# An antibody Fv against an SCP2 sterol-binding domain: residue-level notes on the interface

## The target and its site

The target was an SCP2 sterol-binding domain-containing protein from Myxococcia; the sequence used may be one domain of a longer protein. Domains of this family are known for binding sterols and other lipids.

Target sequence: MMSDLTPQEIFEERIAEGLRKNPDEAKRINAVFQFKISGPDGGDWVVDLTVPEVREEVATDAQCTVTMRDKDFVDMVEGTLAPTQAFMTGKLGVDGDIGLAMKLQAIFNLQG

The binder was an antibody Fv, a paired VH and VL. Binder residues carry the prefix H: or L:, and residues without a prefix belong to the target. Numbering is sequential along each chain.

Starting binder: VH: EVKLVESGGGLVKPGGSLKLSCAASGFDISQFRMSWIRQTPEKRLEWVATIRALSGDTYYPDSVKGRFTISKDNARNTLYLQMSSLRSGDTALYYCTRPGKGGHGLAVWGQGTTVTVSS VL: DVLMTQTPLSLPVSLGDQASISCRSSQSLQSSSRLNRFEWYLQKPGQSPKLLIYKVSNRASGVPDRFSGSGSGTDFTLKISRVEAEDLGVYYCFQKIGAQLTFGSGTKLEIK

All structures and binding outcomes described here were computed; none was measured in a laboratory.

The site was strongly acidic. Helical residues Q8, E9, E12 and E13 faced the light chain, and E56 lay between the two chains. The heavy chain covered Q34, K36, D44 and V58, along with a turn running from G39 to G43. In the starting model, H:R33 formed a salt bridge with E56, and L:R37 formed salt bridges with E12 and E56. H:L54 sat against Q34, K36, D44 and V58, while L:S33 hydrogen-bonded to Q8 and E13.

## CDR-H1, CDR-H2 and the ground around E56

The first design combined L to E at position H:54, in CDR-H2, with S to D at position L:31, in CDR-L1. Carrying both, the binder was probably much weaker than the working design, which stayed as it was. H:L54 had rested against Q34, K36, D44 and V58, and L:S31 had lain at the edge of E13. The new model was too uncertain for its contacts to be read. Both replacements put negative charge near target acids, so repulsion may have contributed.

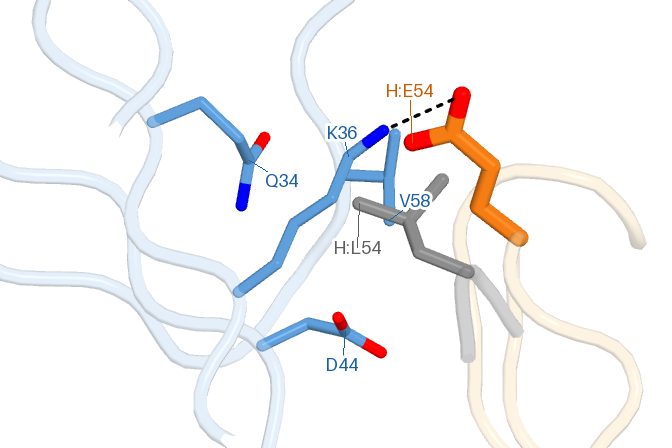
H: L to E at position 54, with target residues Q34, K36, D44 and V58; the old side chain is gray, the new one orange and the target blue. In every panel, a dashed line is a polar contact in that particular model; the discussion ignores those that don't recur across predictions.

The next design paired Q to L at position H:31, in CDR-H1, with H to Y at position H:104, in CDR-H3. Model output for the pair was improved binding to the target, and both replacements were carried forward. H:Q31 had leaned on V58; H:L31 covered V58 and T60. H:H104 had made no lasting contact, and H:Y104 only grazed E12. The added nonpolar surface may have helped, but the pair did not show which replacement mattered.

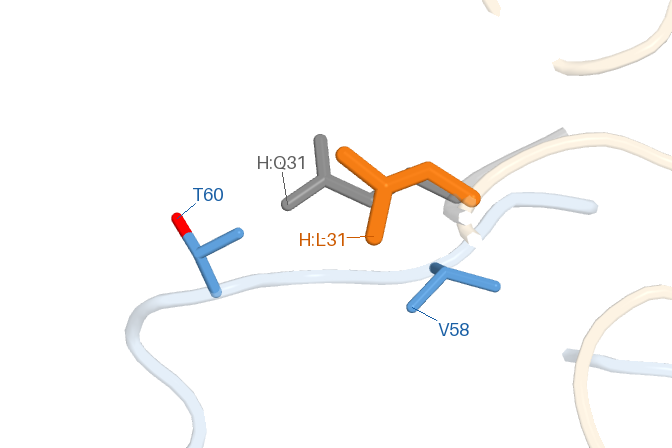
H: Q to L at position 31, beside target residues V58 and T60.

A further design changed R to E at position H:33, in CDR-H1, and R to L at position L:37, in CDR-L1. Of the two, the predicted better binder was the working design, which was kept. H:R33 had paired with E56, and L:R37 with E12 and E56. Now H:E33 set a like charge near E56, and L:L37 made only marginal contact with Q8. The binder shifted: L:K55 gained a salt bridge with E12 and L:A99 a backbone bond with P40, while L:S33 lost backbone bonds to Q8 and E13. Losing two positive charges beside target acids probably outweighed the gains.

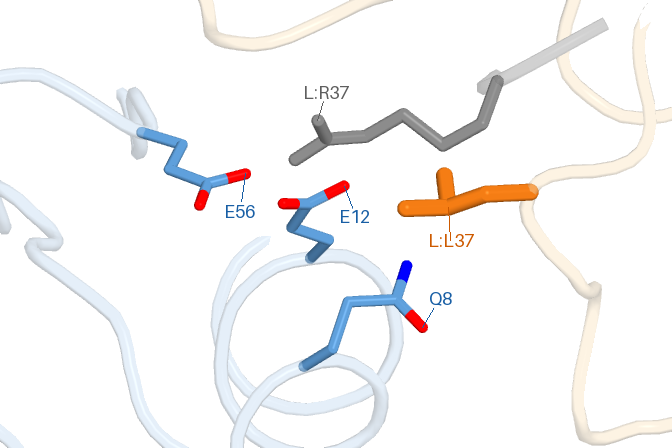
L: R to L at position 37, near target residues Q8, E12 and E56.

## CDR-H3, CDR-L3 and the turn at G39

The next design introduced G to R at position H:103, in CDR-H3, and G to V at position L:98, in CDR-L3. With both in the working design, predicted binding was greatly weakened, and neither was kept. H:G103 had shared a backbone hydrogen bond with E56; H:R103 had no lasting contact, and the neighboring H:G102 lost its own backbone bond with E56. L:V98 moved from the fringe of Q8 to rest against D41, and H:S55 gained contact with K36. Side chains larger than glycine may have disturbed the close backbone approach.

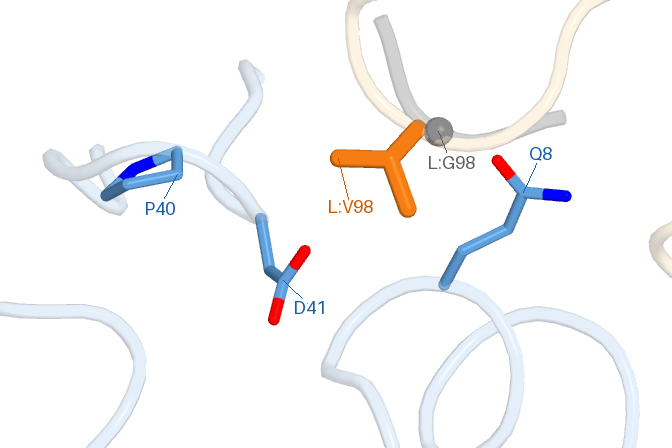
L: G to V at position 98, with target residues Q8, P40 and D41.

Another design joined D to N at position H:57, in CDR-H2, with S to Y at position L:33, in CDR-L1. Pair versus working design, on predicted binding: advantage to the working design, which stood. H:D57 had hydrogen-bonded to the backbone of G39, whereas H:N57 only skimmed it. L:Y33 spread over Q8, E9, E12 and E13 but lost the serine's hydrogen bonds to Q8 and E13. L:G98 gained a backbone bond to Q8, while H:R52 lost one to the backbone of P40 and H:G103 its backbone bond with E56. The broader aromatic contact perhaps did not repay the lost polar ones.

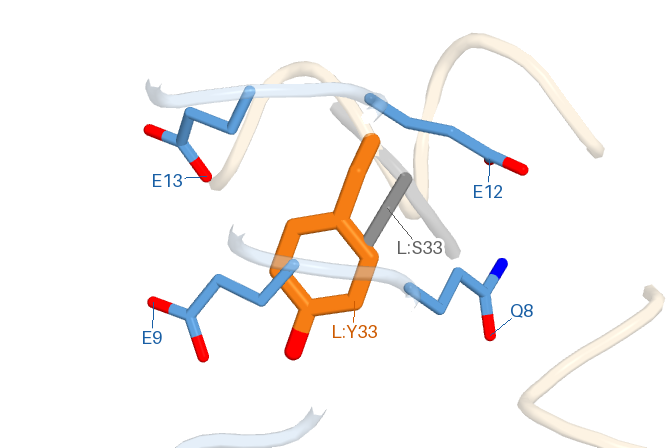
L: S to Y at position 33, facing target residues Q8, E9, E12 and E13.

The next design made one replacement, D to Q at position H:57. Carrying it, the binder was probably weaker than the working design, which was retained. H:Q57 kept the hydrogen bond to the backbone of G39. Nearby, H:R52 exchanged its bonds to the backbone of G39, P40 and G42 for bonds to that of I37 and G43, plus a salt bridge with D44. These contacts do not explain the result; the larger, uncharged side chain may have suited the turn less well.

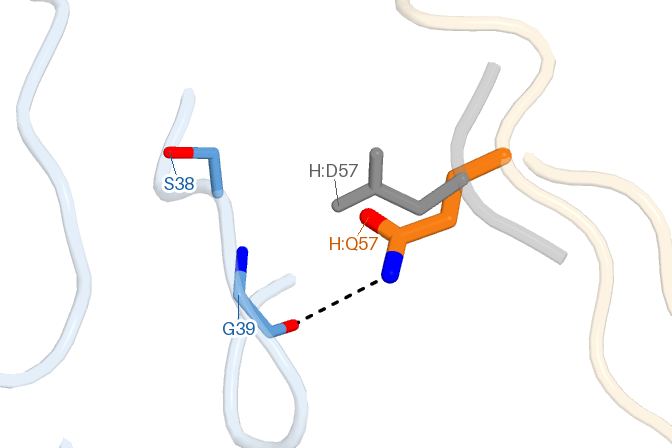
H: D to Q at position 57, near target residues S38 and G39.

## CDR-H2 and CDR-L1 on either side of the site

The next design combined Y to I at position H:59, in CDR-H2, with S to K at position L:33. Model output for the pair was essentially unaltered binding, and the working design did not change. H:Y59 had hydrogen-bonded to the backbone of G39 and rested on P40; H:I59 did neither. L:K33 gave up the serine's bonds to Q8 and E13 for faint contacts with D4, T6, E9 and E13. Its positive charge near these acids may have offset some of the loss.

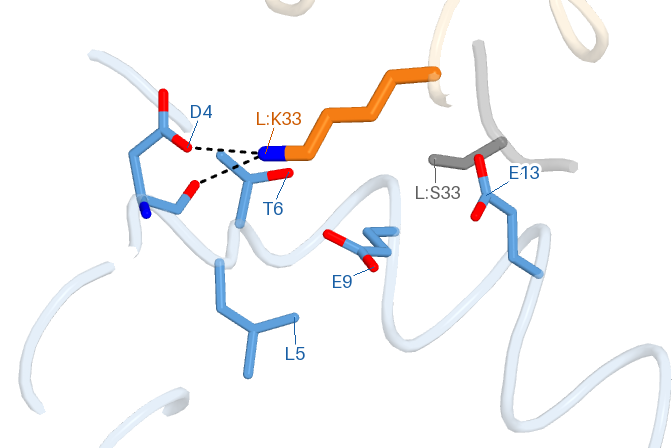
L: S to K at position 33, with the old binder laid onto the new pose and target residues D4, L5, T6, E9 and E13 shown.

Another design paired R to S at position H:52, in CDR-H2, with S to Q at position L:32, in CDR-L1. Of the two, the predicted better binder was the variant, and both replacements were carried forward. H:R52 had bonded to the backbone of G39, P40 and G42 and lain against G42 and G43; H:S52 scarcely reached D44. L:Q32 settled against E13, where the serine had made only slight contact. H:D57 gained contact with S38, and H:G102 lost a backbone bond with E56. The larger glutamine may have helped, though the two effects were not separated.

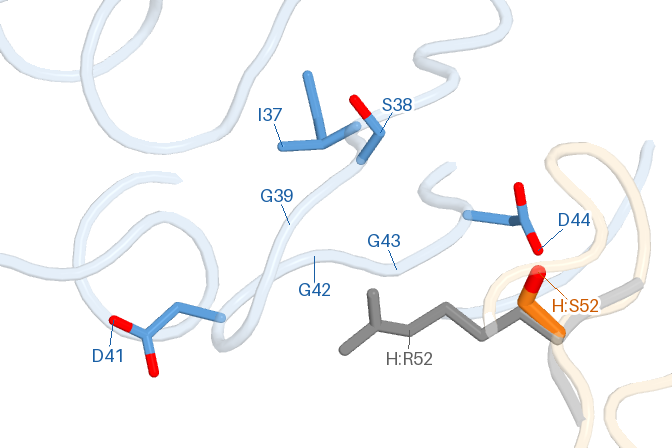
H: R to S at position 52, with target residues I37, S38, G39, D41, G42, G43 and D44.

The design after that changed S to R at position H:52 and Y to L at position H:59. With both in the working design, predicted binding was left essentially unchanged, and neither was adopted. H:R52 recovered the bonds to the backbone of G39, P40 and G42 and the contact with G42 and G43. H:L59 lost the tyrosine's contacts with G39 and P40, and L:N36 gained a hydrogen bond to E12. Polar gains and losses may have roughly balanced.

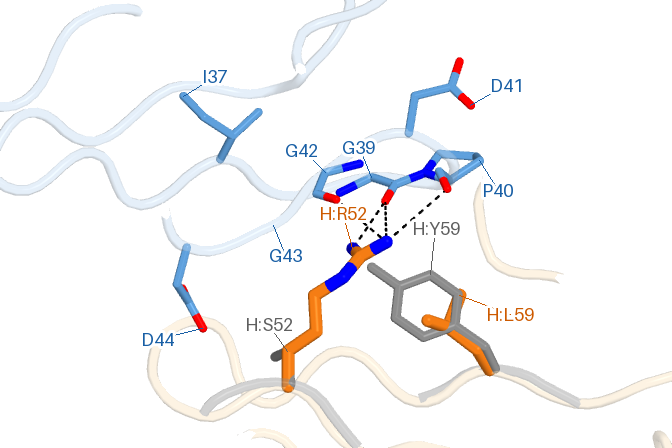
H: S to R at position 52 and Y to L at position 59, around target residues I37, G39, P40, D41, G42, G43 and D44.

## CDR-L3 beside E56, and CDR-H2 beside P40

The next design changed K to R at position L:96, in CDR-L3. Variant versus working design, on predicted binding: advantage to the variant, which became the working design. L:K96 had only brushed Q8 and E56, whereas L:R96 formed a salt bridge with E56. Both side chains are positive, so the gain probably came from arginine's larger charged group engaging the glutamate better.

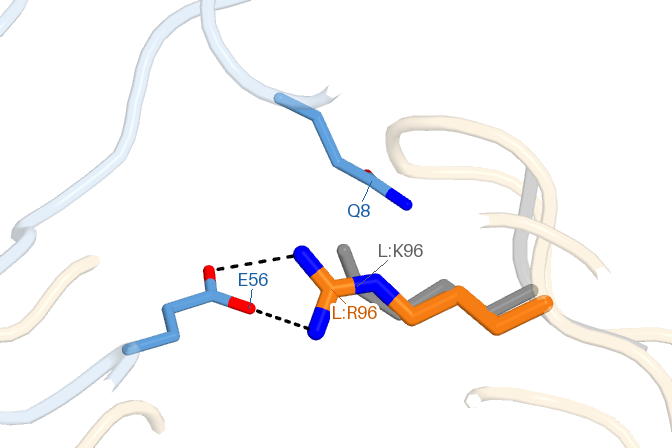
L: K to R at position 96, near target residues Q8 and E56.

Another design placed Y to E at position H:59. Carrying it, the binder was probably far weaker than the working design, which was kept. The bond to the backbone of G39 disappeared, and only a trace of contact with P40 remained. Isoleucine and leucine here, each tested with a partner, had also lost the tyrosine's contacts without a predicted net cost. The glutamate's negative charge on an acidic site is therefore a likelier cause than lost contact alone.

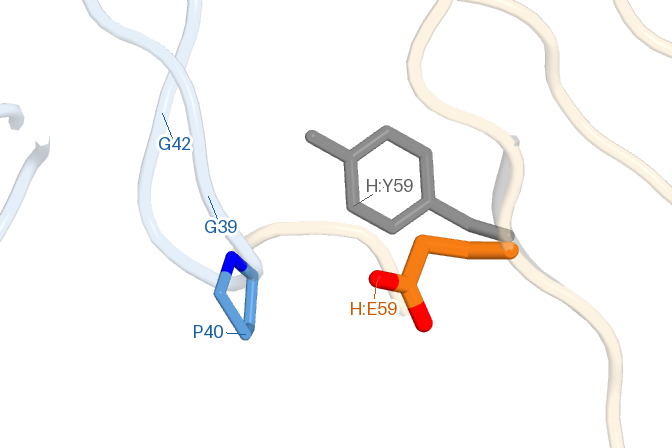
H: Y to E at position 59, with target residues G39, P40 and G42.

The next design changed D to E at position H:57. Model output for this replacement was severely impaired binding, and the aspartate stayed. H:E57 still lay against S38 but lost the hydrogen bond to the backbone of G39, even as H:G103 regained a backbone bond with E56. Charge was unchanged, so the longer side chain probably fitted poorly.

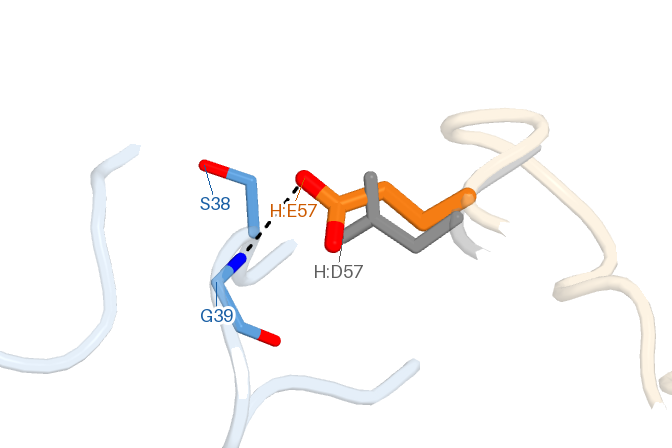
H: D to E at position 57, beside target residues S38 and G39.

A further design combined Y to E at position H:59 with Q to R at position L:32. Of the two, the predicted better binder, by a wide margin, was the working design, which stood. H:E59 had no lasting contact. L:R32 remained against E13 but lost its backbone bond there and brought a like charge near R20. The acid at H:59 had been similarly harmful alone, so it may account for much of the loss.

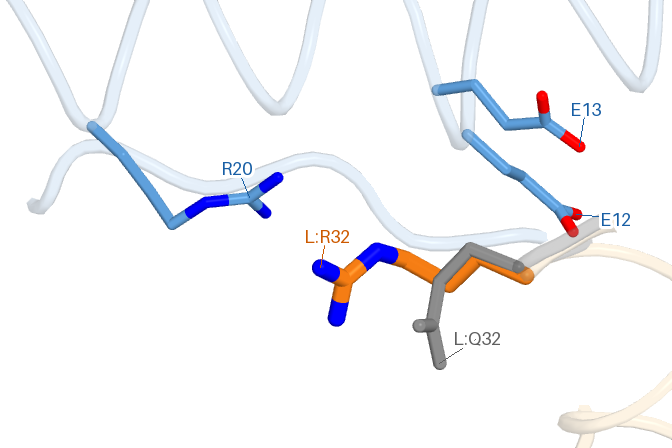
L: Q to R at position 32, with target residues E12, E13 and R20.

## CDR-H2 at D44, CDR-H3 at E57 and the helix contacts

The next design introduced A to K at position H:53, in CDR-H2. With it in the working design, predicted binding was greatly weakened, and the alanine was kept. H:A53 had made a backbone hydrogen bond to D44; the lysine model was too uncertain to interpret. Lysine's charge should suit D44, so its bulk is the likelier problem.

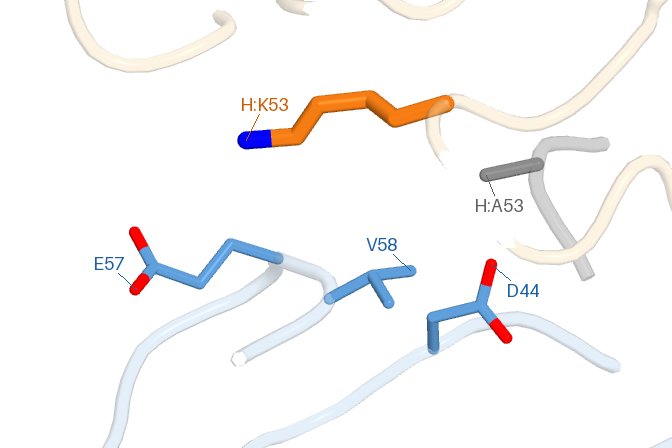
H: A to K at position 53, near target residues D44, E57 and V58.

Another design paired G to K at position H:102, in CDR-H3, with S to N at position L:33. Pair versus working design, on predicted binding: advantage to the working design, which was retained. H:K102 kept the backbone bond to E57 and gained a salt bridge with E53, but it also crowded R55, another positive residue. L:N33 kept a backbone bond to E13 but lost the one to Q8 and the serine's side-chain bond to E13. H:G103 gained a backbone bond with E56. The lost polar contacts may have outweighed the new ones.

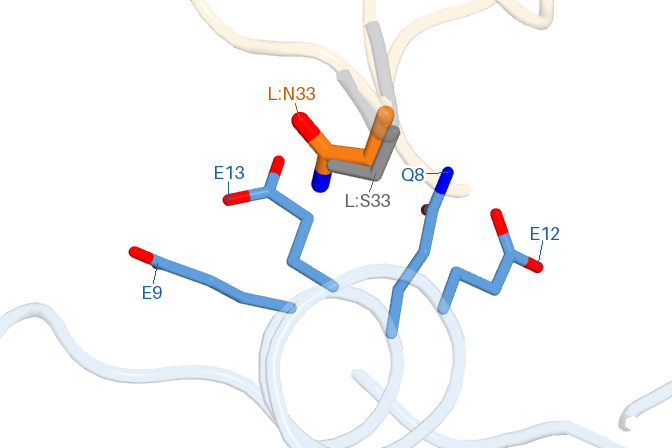
L: S to N at position 33, facing target residues Q8, E9, E12 and E13.

The next design changed L to Q at position H:31. Carrying it, the binder was probably no different from the working design, which kept its leucine. H:Q31 still touched V58 but gave up T60. That small nonpolar contact seemingly contributed little in this setting, so the earlier gain with H:Y104 cannot be assigned to the leucine.

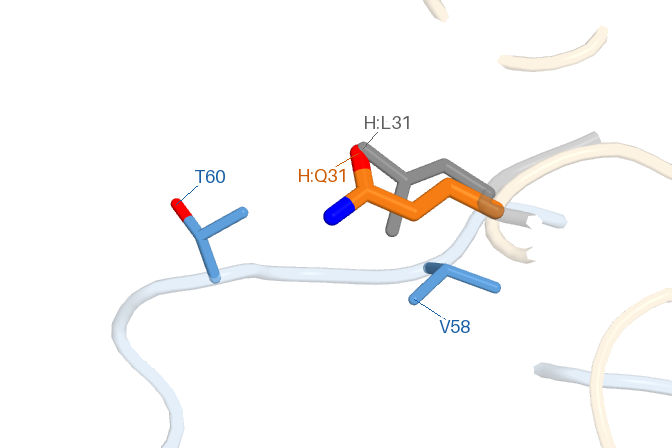
H: L to Q at position 31, beside target residues V58 and T60.

Another design combined S to Q at position H:52 with Q to R at position L:32. Model output for the pair was essentially unaltered binding, and neither replacement was adopted. H:Q52 lay against G43 and D44, where the serine had barely reached. L:R32 again kept its contact with E13, lost the backbone bond there and approached R20. The added contact may have offset the like charge.

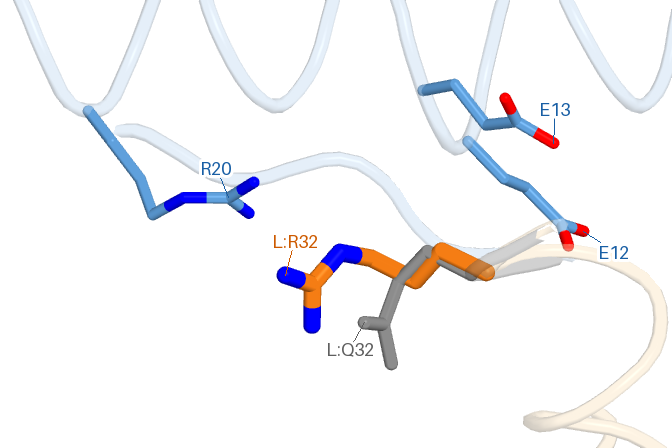
L: Q to R at position 32, with target residues E12, E13 and R20.

## The best design and what this target wants from a binder

The best design was the one completed by R at L:96. It differed from the start by H:L31, H:S52, H:Y104, L:Q32 and L:R96, and it was predicted to bind far better than the start.

Best binder: VH: EVKLVESGGGLVKPGGSLKLSCAASGFDISLFRMSWIRQTPEKRLEWVATISALSGDTYYPDSVKGRFTISKDNARNTLYLQMSSLRSGDTALYYCTRPGKGGYGLAVWGQGTTVTVSS VL: DVLMTQTPLSLPVSLGDQASISCRSSQSLQSQSRLNRFEWYLQKPGQSPKLLIYKVSNRASGVPDRFSGSGSGTDFTLKISRVEAEDLGVYYCFQRIGAQLTFGSGTKLEIK

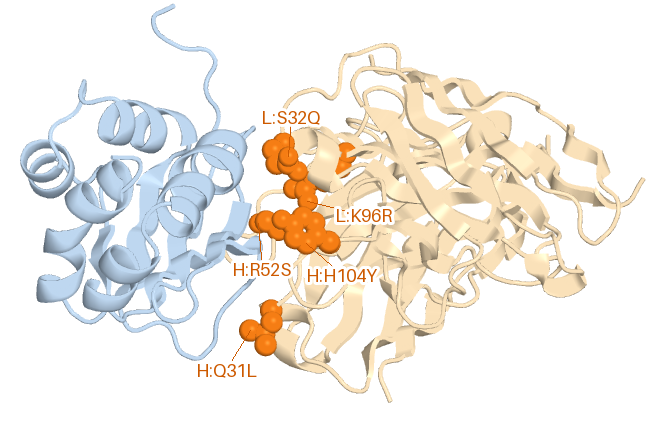
The whole complex, with the target pale blue, the binder pale orange and the side chains that differ from the start shown as orange spheres.

The predictions favored positive side chains around E12 and E56. Arginine at L:96 was the clearest case, because it was tested alone. H:R33 and L:R37 also belonged to this group, though they were only replaced together.

At H:57 the predictions favored aspartate. Glutamine and glutamate were each worse alone, and asparagine was worse alongside another change. At H:53 they favored a small residue over lysine. Glycines at H:102 and H:103 appeared preferable to long, charged side chains, and leucine at H:54 to an acid, but those replacements were all tested in pairs.

Some positions were more forgiving. H:31 accepted leucine or glutamine. H:52 carried serine, arginine or glutamine, and L:32 glutamine or arginine, without a clear predicted penalty from these choices. Tyrosine at H:59 was not shown to be essential, but glutamate there was strongly disfavored. Serine at L:33 kept the most hydrogen bonds to the helix, although its separate value remained untested.

The main thing to avoid was new negative charge facing this acidic surface. H:D57, beside the backbone of G39, was the notable exception. Added bulk where the binder's backbone came close also looked risky.